The target is a SiaC family regulatory phosphoprotein domain-containing protein from Bacteroidia.

Target sequence, possibly a single domain: MEALKILANESNPAVYFDCKHERFEIRGNSMPENARAFYEPIIAWLDNYADDPCPKTEMIFQMNLLNTSSTKLFIDIFKKINKIVDTGNSEVNVIWYYNYGDDDIWEVGVEFKDFCKSSFELIPIND

Starting nanobody, numbered sequentially along the chain: QVQLQESGGGLVQAGGSLRLSCAASGNTFSIHSMGWYRQAPGKEREFVAAIILRRFTDYADSVKGRFTISRDNAKNTVYLQMNSLKPEDTAVYYCASMSSRYWGQGTQVTVSS

Structure prediction before any mutation:
Amino acid sequence: MEALKILANESNPAVYFDCKHERFEIRGNSMPENARAFYEPIIAWLDNYADDPCPKTEMIFQMNLLNTSSTKLFIDIFKKINKIVDTGNSEVNVIWYYNYGDDDIWEVGVEFKDFCKSSFELIPIND
Amino acid sequence: QVQLQESGGGLVQAGGSLRLSCAASGNTFSIHSMGWYRQAPGKEREFVAAIILRRFTDYADSVKGRFTISRDNAKNTVYLQMNSLKPEDTAVYYCASMSSRYWGQGTQVTVSS
């Protein structure tokens, strides 16, 4: 399956999904002008990936900003992560980074930990 | 741990209404996303409705516009208001956390024609 690479900008996070190199990450700011248009190819990639996943899927989120429309699309992302878990064909773990003292990103991580079927680690970053 | 208990099921005529309740007890602070599933005899359990991250609602196409999910955080209770009921809505209805870690015992809904 071909890797997904999206470069970050001021409004959109970087996305790097690559089974071959065991890297699955979304990092940066998320306030896209059209959240559905930005996230739809990411969700589709994960949907196809669930059909033949790698034996190990470590999904990393490091968000500096996540607006309401992006949070809604993250529900669809985590639905696909749950689908991957349900296959039983991949060992799935989620790592959710948050800046120490950033209650907003921490709280969203807590909420998605409750939603997600996989193991899920909340990790503070000092700075 | 969390315990979930459904109530409000019963027998109702087609076109009628029922309101199901799902009361959560135990360590309920950690429950942000809850849903309703149903299972008719001889069928697989299917998704009905969810309230996700305490605020986003989602519905199966077959119930959209007829059913409404809501949440009372003070009572740790999720509700399913079922209107315009049809015989095909007949099933055991379960509430569950969306991670599938916690399930209720189920409540029977029977819609007669």
């Amino acid at each position: 399956m071909e890797a997904l690479k999206i470069l970050a900008n001021e409004s959109n996070p970087a996305v790097y999904f690559d089974c071959k190199h065991e890297r699955f990450e979304i990092r940066g700011n998320s306030m896209p002008e059209n959240a559905r248009a930005f996230y739809e190819p990411i969700i589709a990639w994960l949907d196809n990936y669930a059909d033949d996943p790698c034996p190990k899927t470590e999904m990393i989120f490091q968000m500096n900003l996540l607006n309401t429309s992006s949070t809604k699309l993250f529900i669809d992302i985590f639905k696909k992560i749950n689908k991957i878990v349900d296959t039983g064909n991949s060992e799935v773990n989620v790592i959710w980074y948050y800046n120490y003292g950033d209650d907003d990103i921490w709280e969203v991580g807590v909420e998605f930990k409750d939603f997600c079927k996989s193991s899920f680690e909340l990790i503070p970053i000092n700075d | 741990q969390v315990q979930l208990q459904e109530s409000g099921g019963g027998l109702v005529q087609a076109g009628g209404s029922l309101r199901l309740s799902c009361a959560a007890s135990g360590n309920t602070f950690s429950i942000h996303s809850m849903g309703w599933y149903r299972q008719a005899p001889g069928k697989e359990r299917e998704f009905v409705a969810a309230i996700i991250l305490r605020r986003f609602t989602d519905y199966a196409d077959s119930v959209k516009g007829r059913f409404t999910i809501s949440r009372d955080n003070a009572k740790n209770t999720v509700y399913l208001q079922m209107n315009s009921l049809k015989p095909e809505d007949t099933a055991v209805y379960y509430c569950a956390s969306m991670s599938s870690r916690y399930w209720g015992q189920g409540t029977q809904v029977t819609v007669s024609s």

All structures and binding changes here are computed predictions, not measurements.

The first mutant, H32Y in CDR1, is predicted to boost binding. The histidine lies against target E111 and D114, with a backbone hydrogen bond to D114. Tyrosine keeps all of this and also reaches target V110, so the gain probably comes from the larger ring covering more of the helix. Y32 is carried forward.

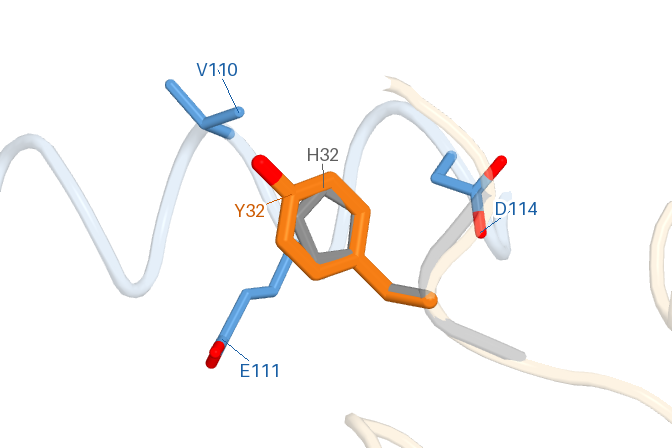
H32Y beside target V110, E111 and D114, with the old side chain in gray, the new one in orange and target residues in blue. These views use one predicted model apiece and draw its polar contacts as dashes; some don't hold up in repeat predictions, and the text doesn't count them.

With S100E in CDR3, predicted affinity is higher than for the running best. Serine only grazes target K117, whereas glutamate rests against it and forms a salt bridge. Its length and negative charge seem well suited to this loop lysine. The running best now carries Y32 and E100.

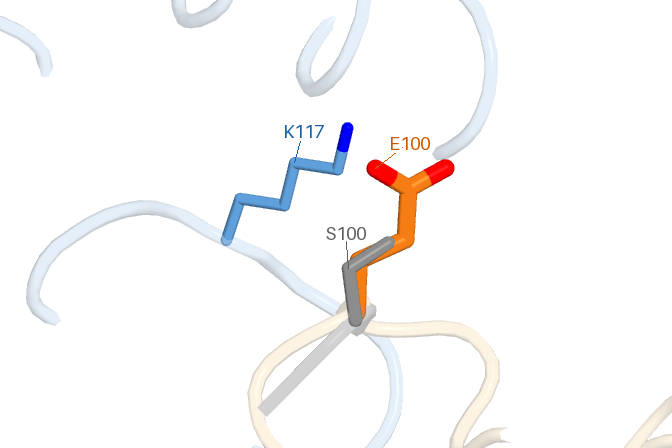
S100E and target K117.

S99T, next door in CDR3, scores below the running best. Serine lightly brushes the target from D114 to K117, and threonine settles more firmly against F115 and K117. However, binder E100 stops packing against K117, and binder R101 loses its hydrogen bond to the backbone of target C116. The added bulk may nudge these neighbours out of place, and S99 stays.

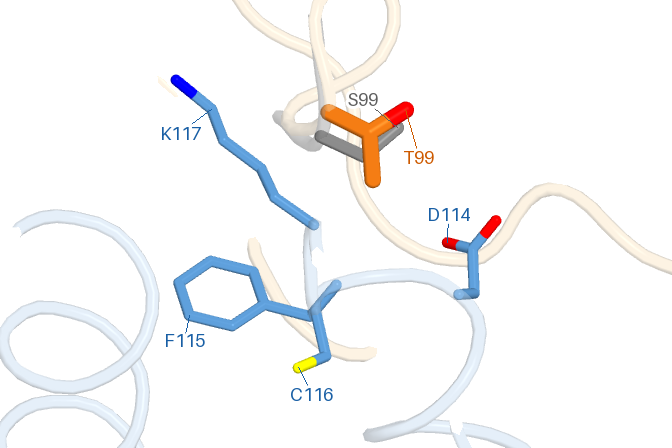
S99T with target D114, F115, C116 and K117.

F56V in CDR2 is predicted to diminish binding sharply. The phenylalanine ring spans target T68, K72 and I75 along a helix, while valine reaches only I75. Binder R101 gains a hydrogen bond to the backbone of target S118, but this apparently cannot replace the broad cover of the ring. F56 is retained.

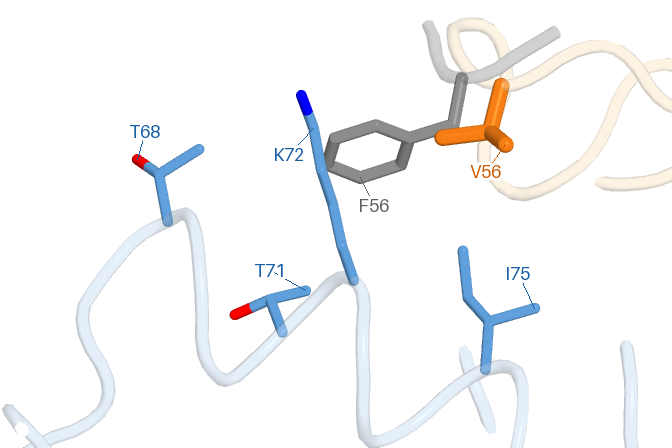
F56V with target T68, T71, K72 and I75.

L53M in CDR2 leaves predicted affinity about the same. In the running best, leucine sits against target E111 and F112, and methionine adds T71 and I75. Touching more residues brings no clear benefit, perhaps because either hydrophobic side chain fills the space adequately. The running best keeps L53.

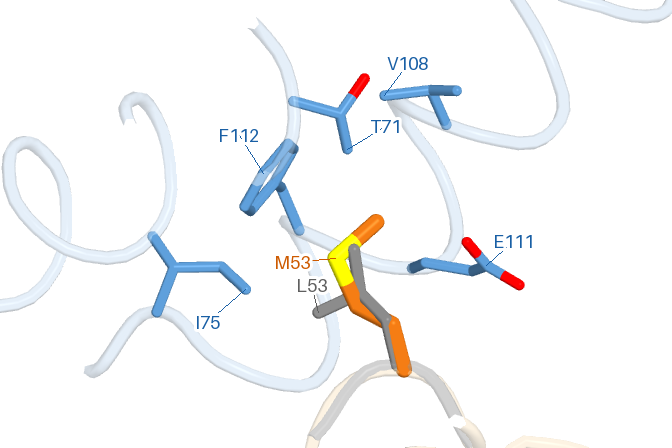
L53M among target T71, I75, V108, E111 and F112.

Predicted affinity is lower with M98Q in CDR3. Both side chains lie against target F115, so the contacts alone do not explain the drop. A polar amide may simply be a poorer partner for an aromatic ring than methionine is. M98 stays.

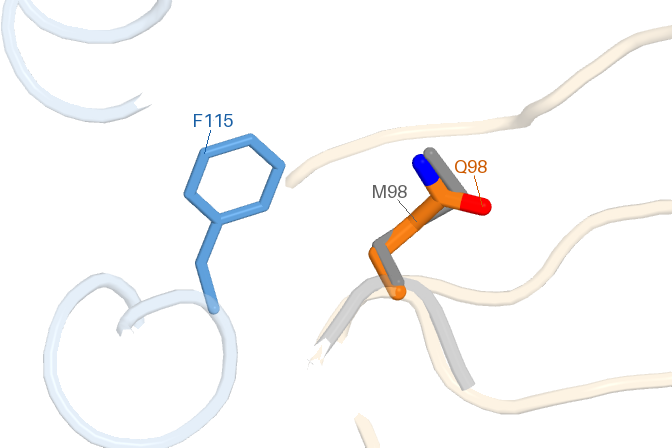
M98Q and target F115.

The CDR1 mutant I31K scores far below the running best. Neither side chain makes more than slight contact with target D114. Elsewhere, binder Y32 loses its backbone hydrogen bond to D114, while binder R54 gains a salt bridge with target E107. This suggests an indirect effect, in which lysine changes how CDR1 sits on the helix. The mutation is discarded.

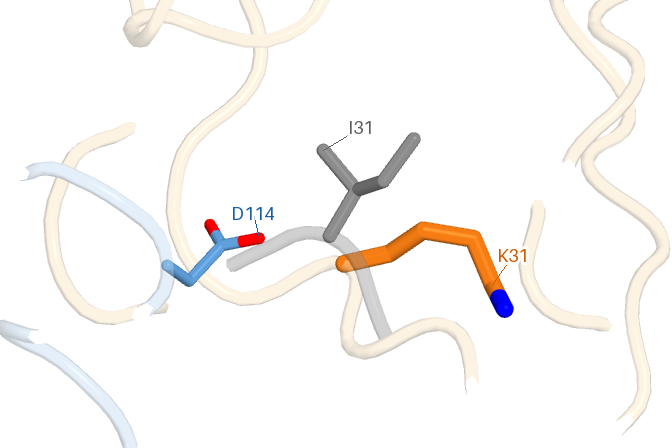
I31K and target D114.

F56I in CDR2 brings a large fall in predicted affinity. Isoleucine keeps target K72 and picks up T71, but gives up the ring's contacts with T68 and I75. As with valine, hydrophobicity alone seems insufficient, and a branched side chain appears unable to lie along this helix as the flat ring does. F56 remains.

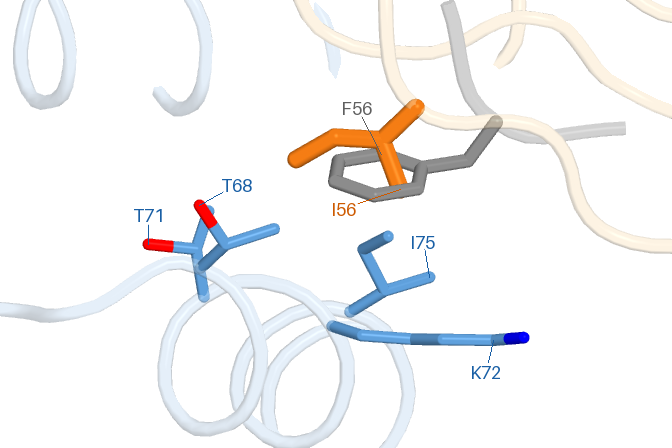
F56I beside target T68, T71, K72 and I75.

S33T in CDR1 is predicted to diminish binding greatly. The backbone hydrogen bond to target D114 survives, and threonine adds contact with target F115. Binder R54 also gains a salt bridge with target E111, and binder S99 a hydrogen bond to the D114 backbone. These gains do not account for the result, though the extra methyl group may crowd a close fit. S33 is kept.

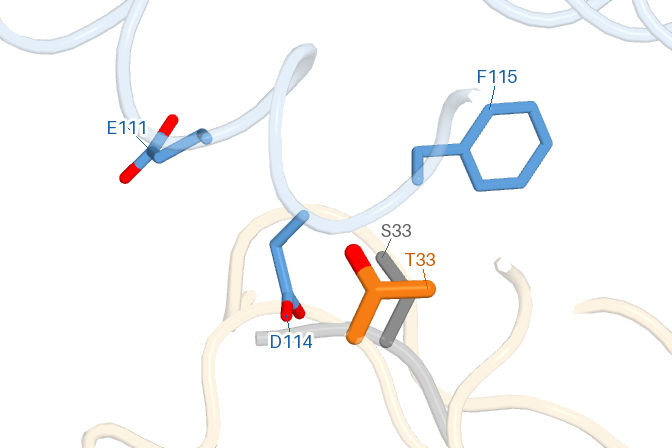
S33T with target E111, D114 and F115.

For R55Y in CDR2, predicted affinity is much lower. Arginine forms a salt bridge with target E111, whereas tyrosine finds no lasting contact with the target. The likely cost is the loss of a long, positively charged partner for that acidic residue. R55 stays.

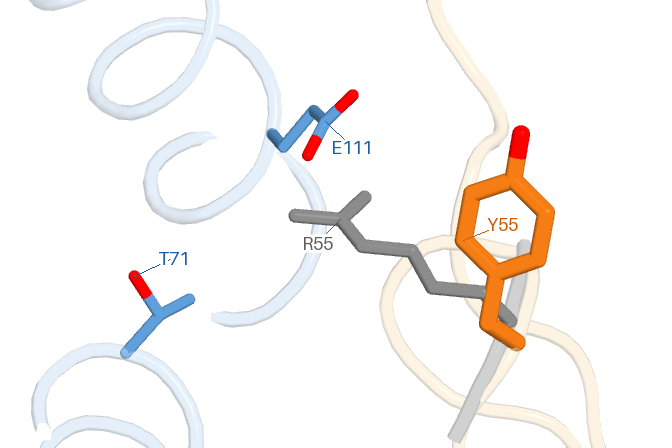
R55Y with target T71 and E111.

D58E in CDR2 scores above the running best. Both acids form a salt bridge with target K79. Glutamate also comes near the like charge of target D76, and binder R54 gains a salt bridge with target E111. The longer side chain may meet K79 more comfortably and let CDR2 settle, outweighing any repulsion. E58 joins Y32 and E100 in the running best.

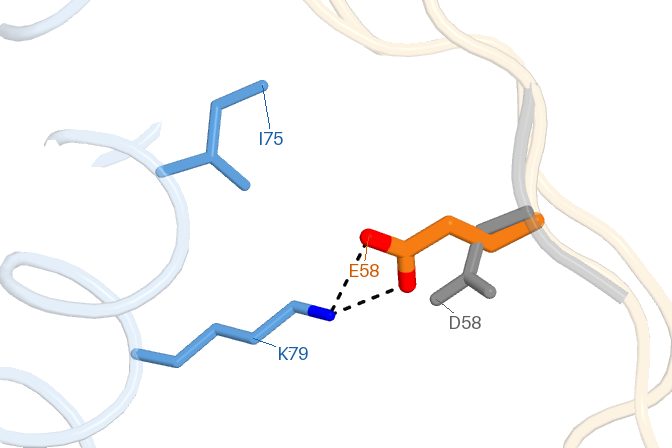
D58E with target I75 and K79.

Y32H, which restores the starting residue in CDR1, is predicted to diminish binding. Histidine holds on to target E111 and D114, including the backbone hydrogen bond, but no longer reaches V110. This mirrors the first mutant and supports the idea that covering V110 is what tyrosine contributes. Y32 is retained.

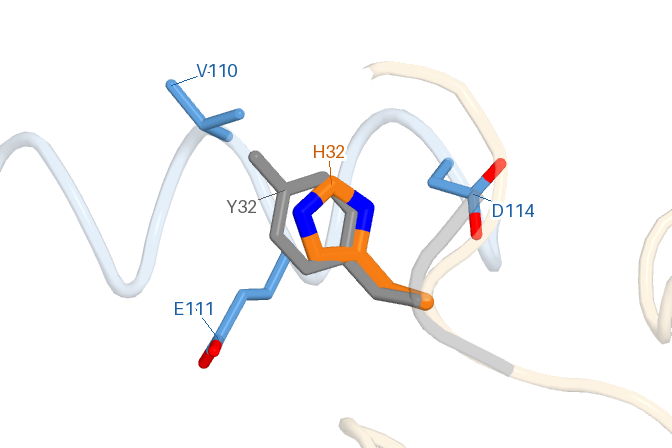
Y32H beside target V110, E111 and D114.

The CDR1 mutation S33G lowers predicted affinity steeply. Glycine still makes the backbone hydrogen bond to target D114, but binder R54 loses its salt bridge with target E111, and binder R101 its hydrogen bond to the D114 backbone. Removing the side chain may loosen the loop. Taken with the threonine result, this suggests that serine is about the size the site accommodates, and it stays.

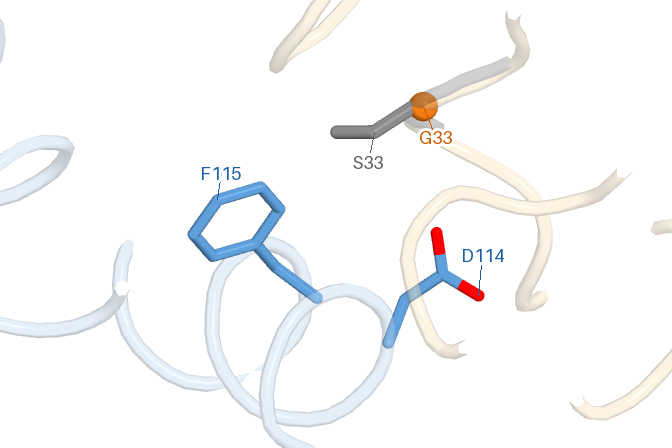
S33G with target D114 and F115.

L53H in CDR2 scores far below the running best, in which leucine now touches target I75 as well as E111 and F112. Histidine loses I75. In addition, binder R55 loses its salt bridge with E111, binder F56 its contact with target T68, and binder R101 its hydrogen bond to the backbone of target D114. Since methionine is tolerated, a rigid, polar ring probably fits poorly in this largely hydrophobic spot. L53 is kept.

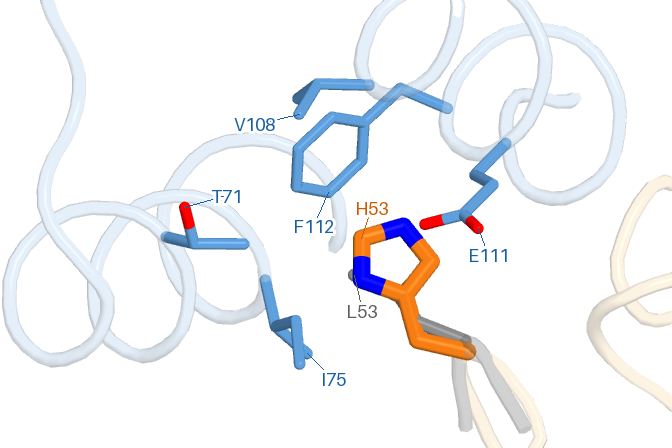
L53H among target T71, I75, V108, E111 and F112.

With F56E in CDR2, predicted binding is far weaker. Where the ring covers target T68, K72 and I75, glutamate only skims K72 and I75 and forms no salt bridge with the lysine. The links from binder R54 to target E111 and from binder R101 to the target D114 backbone also disappear. This patch seems to reward broad packing more than a complementary charge, and F56 stays.

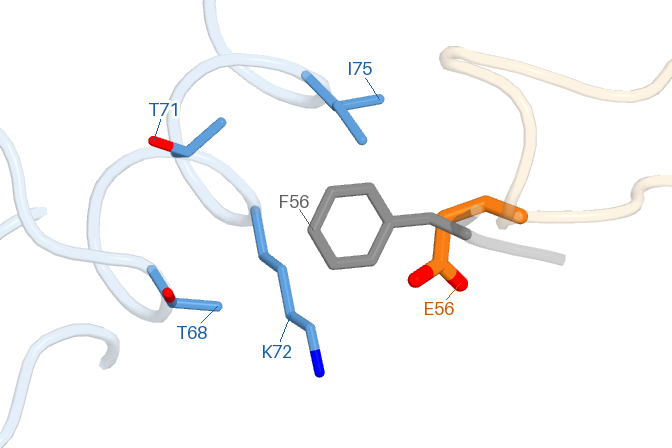
F56E with target T68, T71, K72 and I75.

S99Y in CDR3 is predicted to diminish binding severely. In place of serine's light touch, tyrosine presses against target F115 and K117 and hydrogen bonds to target N82 and the F115 backbone. Binder L53 also gains target F115, and binder F56 gains target T71. However, binder S33 and R101 lose their hydrogen bonds to target D114, and binder E100 loses its salt bridge with K117. As with threonine, a larger residue seems to make its own contacts at its neighbours' expense. S99 is retained.

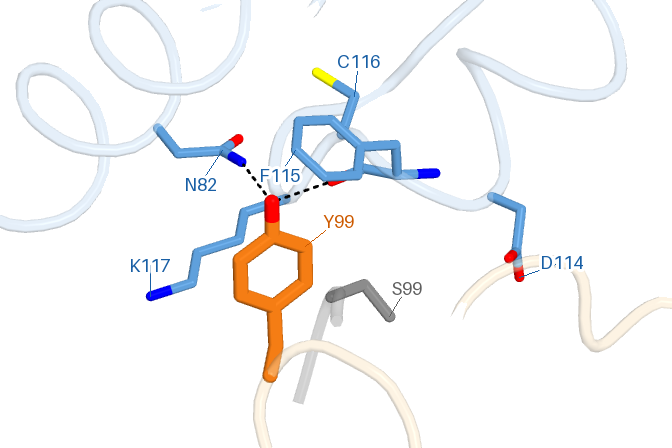
S99Y with target N82, D114, F115, C116 and K117.

The best design overall combines H32Y, D58E and S100E. Its predicted affinity is much higher than that of the starting nanobody, and its interface is modelled with confidence.

Final sequence: QVQLQESGGGLVQAGGSLRLSCAASGNTFSIYSMGWYRQAPGKEREFVAAIILRRFTEYADSVKGRFTISRDNAKNTVYLQMNSLKPEDTAVYYCASMSERYWGQGTQVTVSS

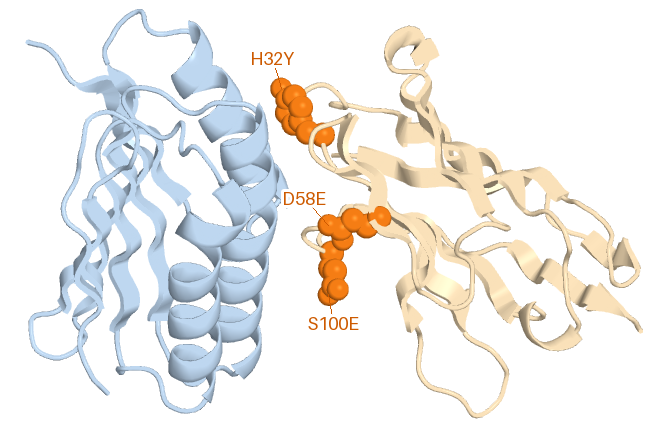
The final complex, with the target in pale blue, the binder in pale orange and the H32Y, D58E and S100E side chains as orange spheres.

Against this target, the predictions favor a binder that lays aromatic and hydrophobic side chains over the helices. Phenylalanine is preferred at binder position 56, across target T68, K72 and I75, and tyrosine at position 32, where it extends to target V110. Position 53 takes leucine or methionine against target E111 and F112. Methionine is favored over glutamine at position 98, beside target F115. Binder I52, which is never varied, touches target I75 and F115.

Around this core, the predictions favor long side chains of complementary charge: glutamate at binder position 58 for target K79, glutamate at 100 for target K117, and arginine at 55 for target E111, which binder R54 also meets. Hydrogen bonds involving backbone atoms complete the interface, tying binder Y32, S33 and R101 to target D114, and R101 to target C116.

The changes to avoid are those that trade the ring at binder position 56 for a branched or acidic side chain, put a polar residue at 53 or 98, remove the charge at 55, or place lysine at 31. Serine is favored at 33 over both glycine and threonine, and at 99 over the larger residues tried. Extra contacts alone do not ensure higher predicted affinity, especially when they displace the hydrogen bonds and salt bridge along target D114 to K117.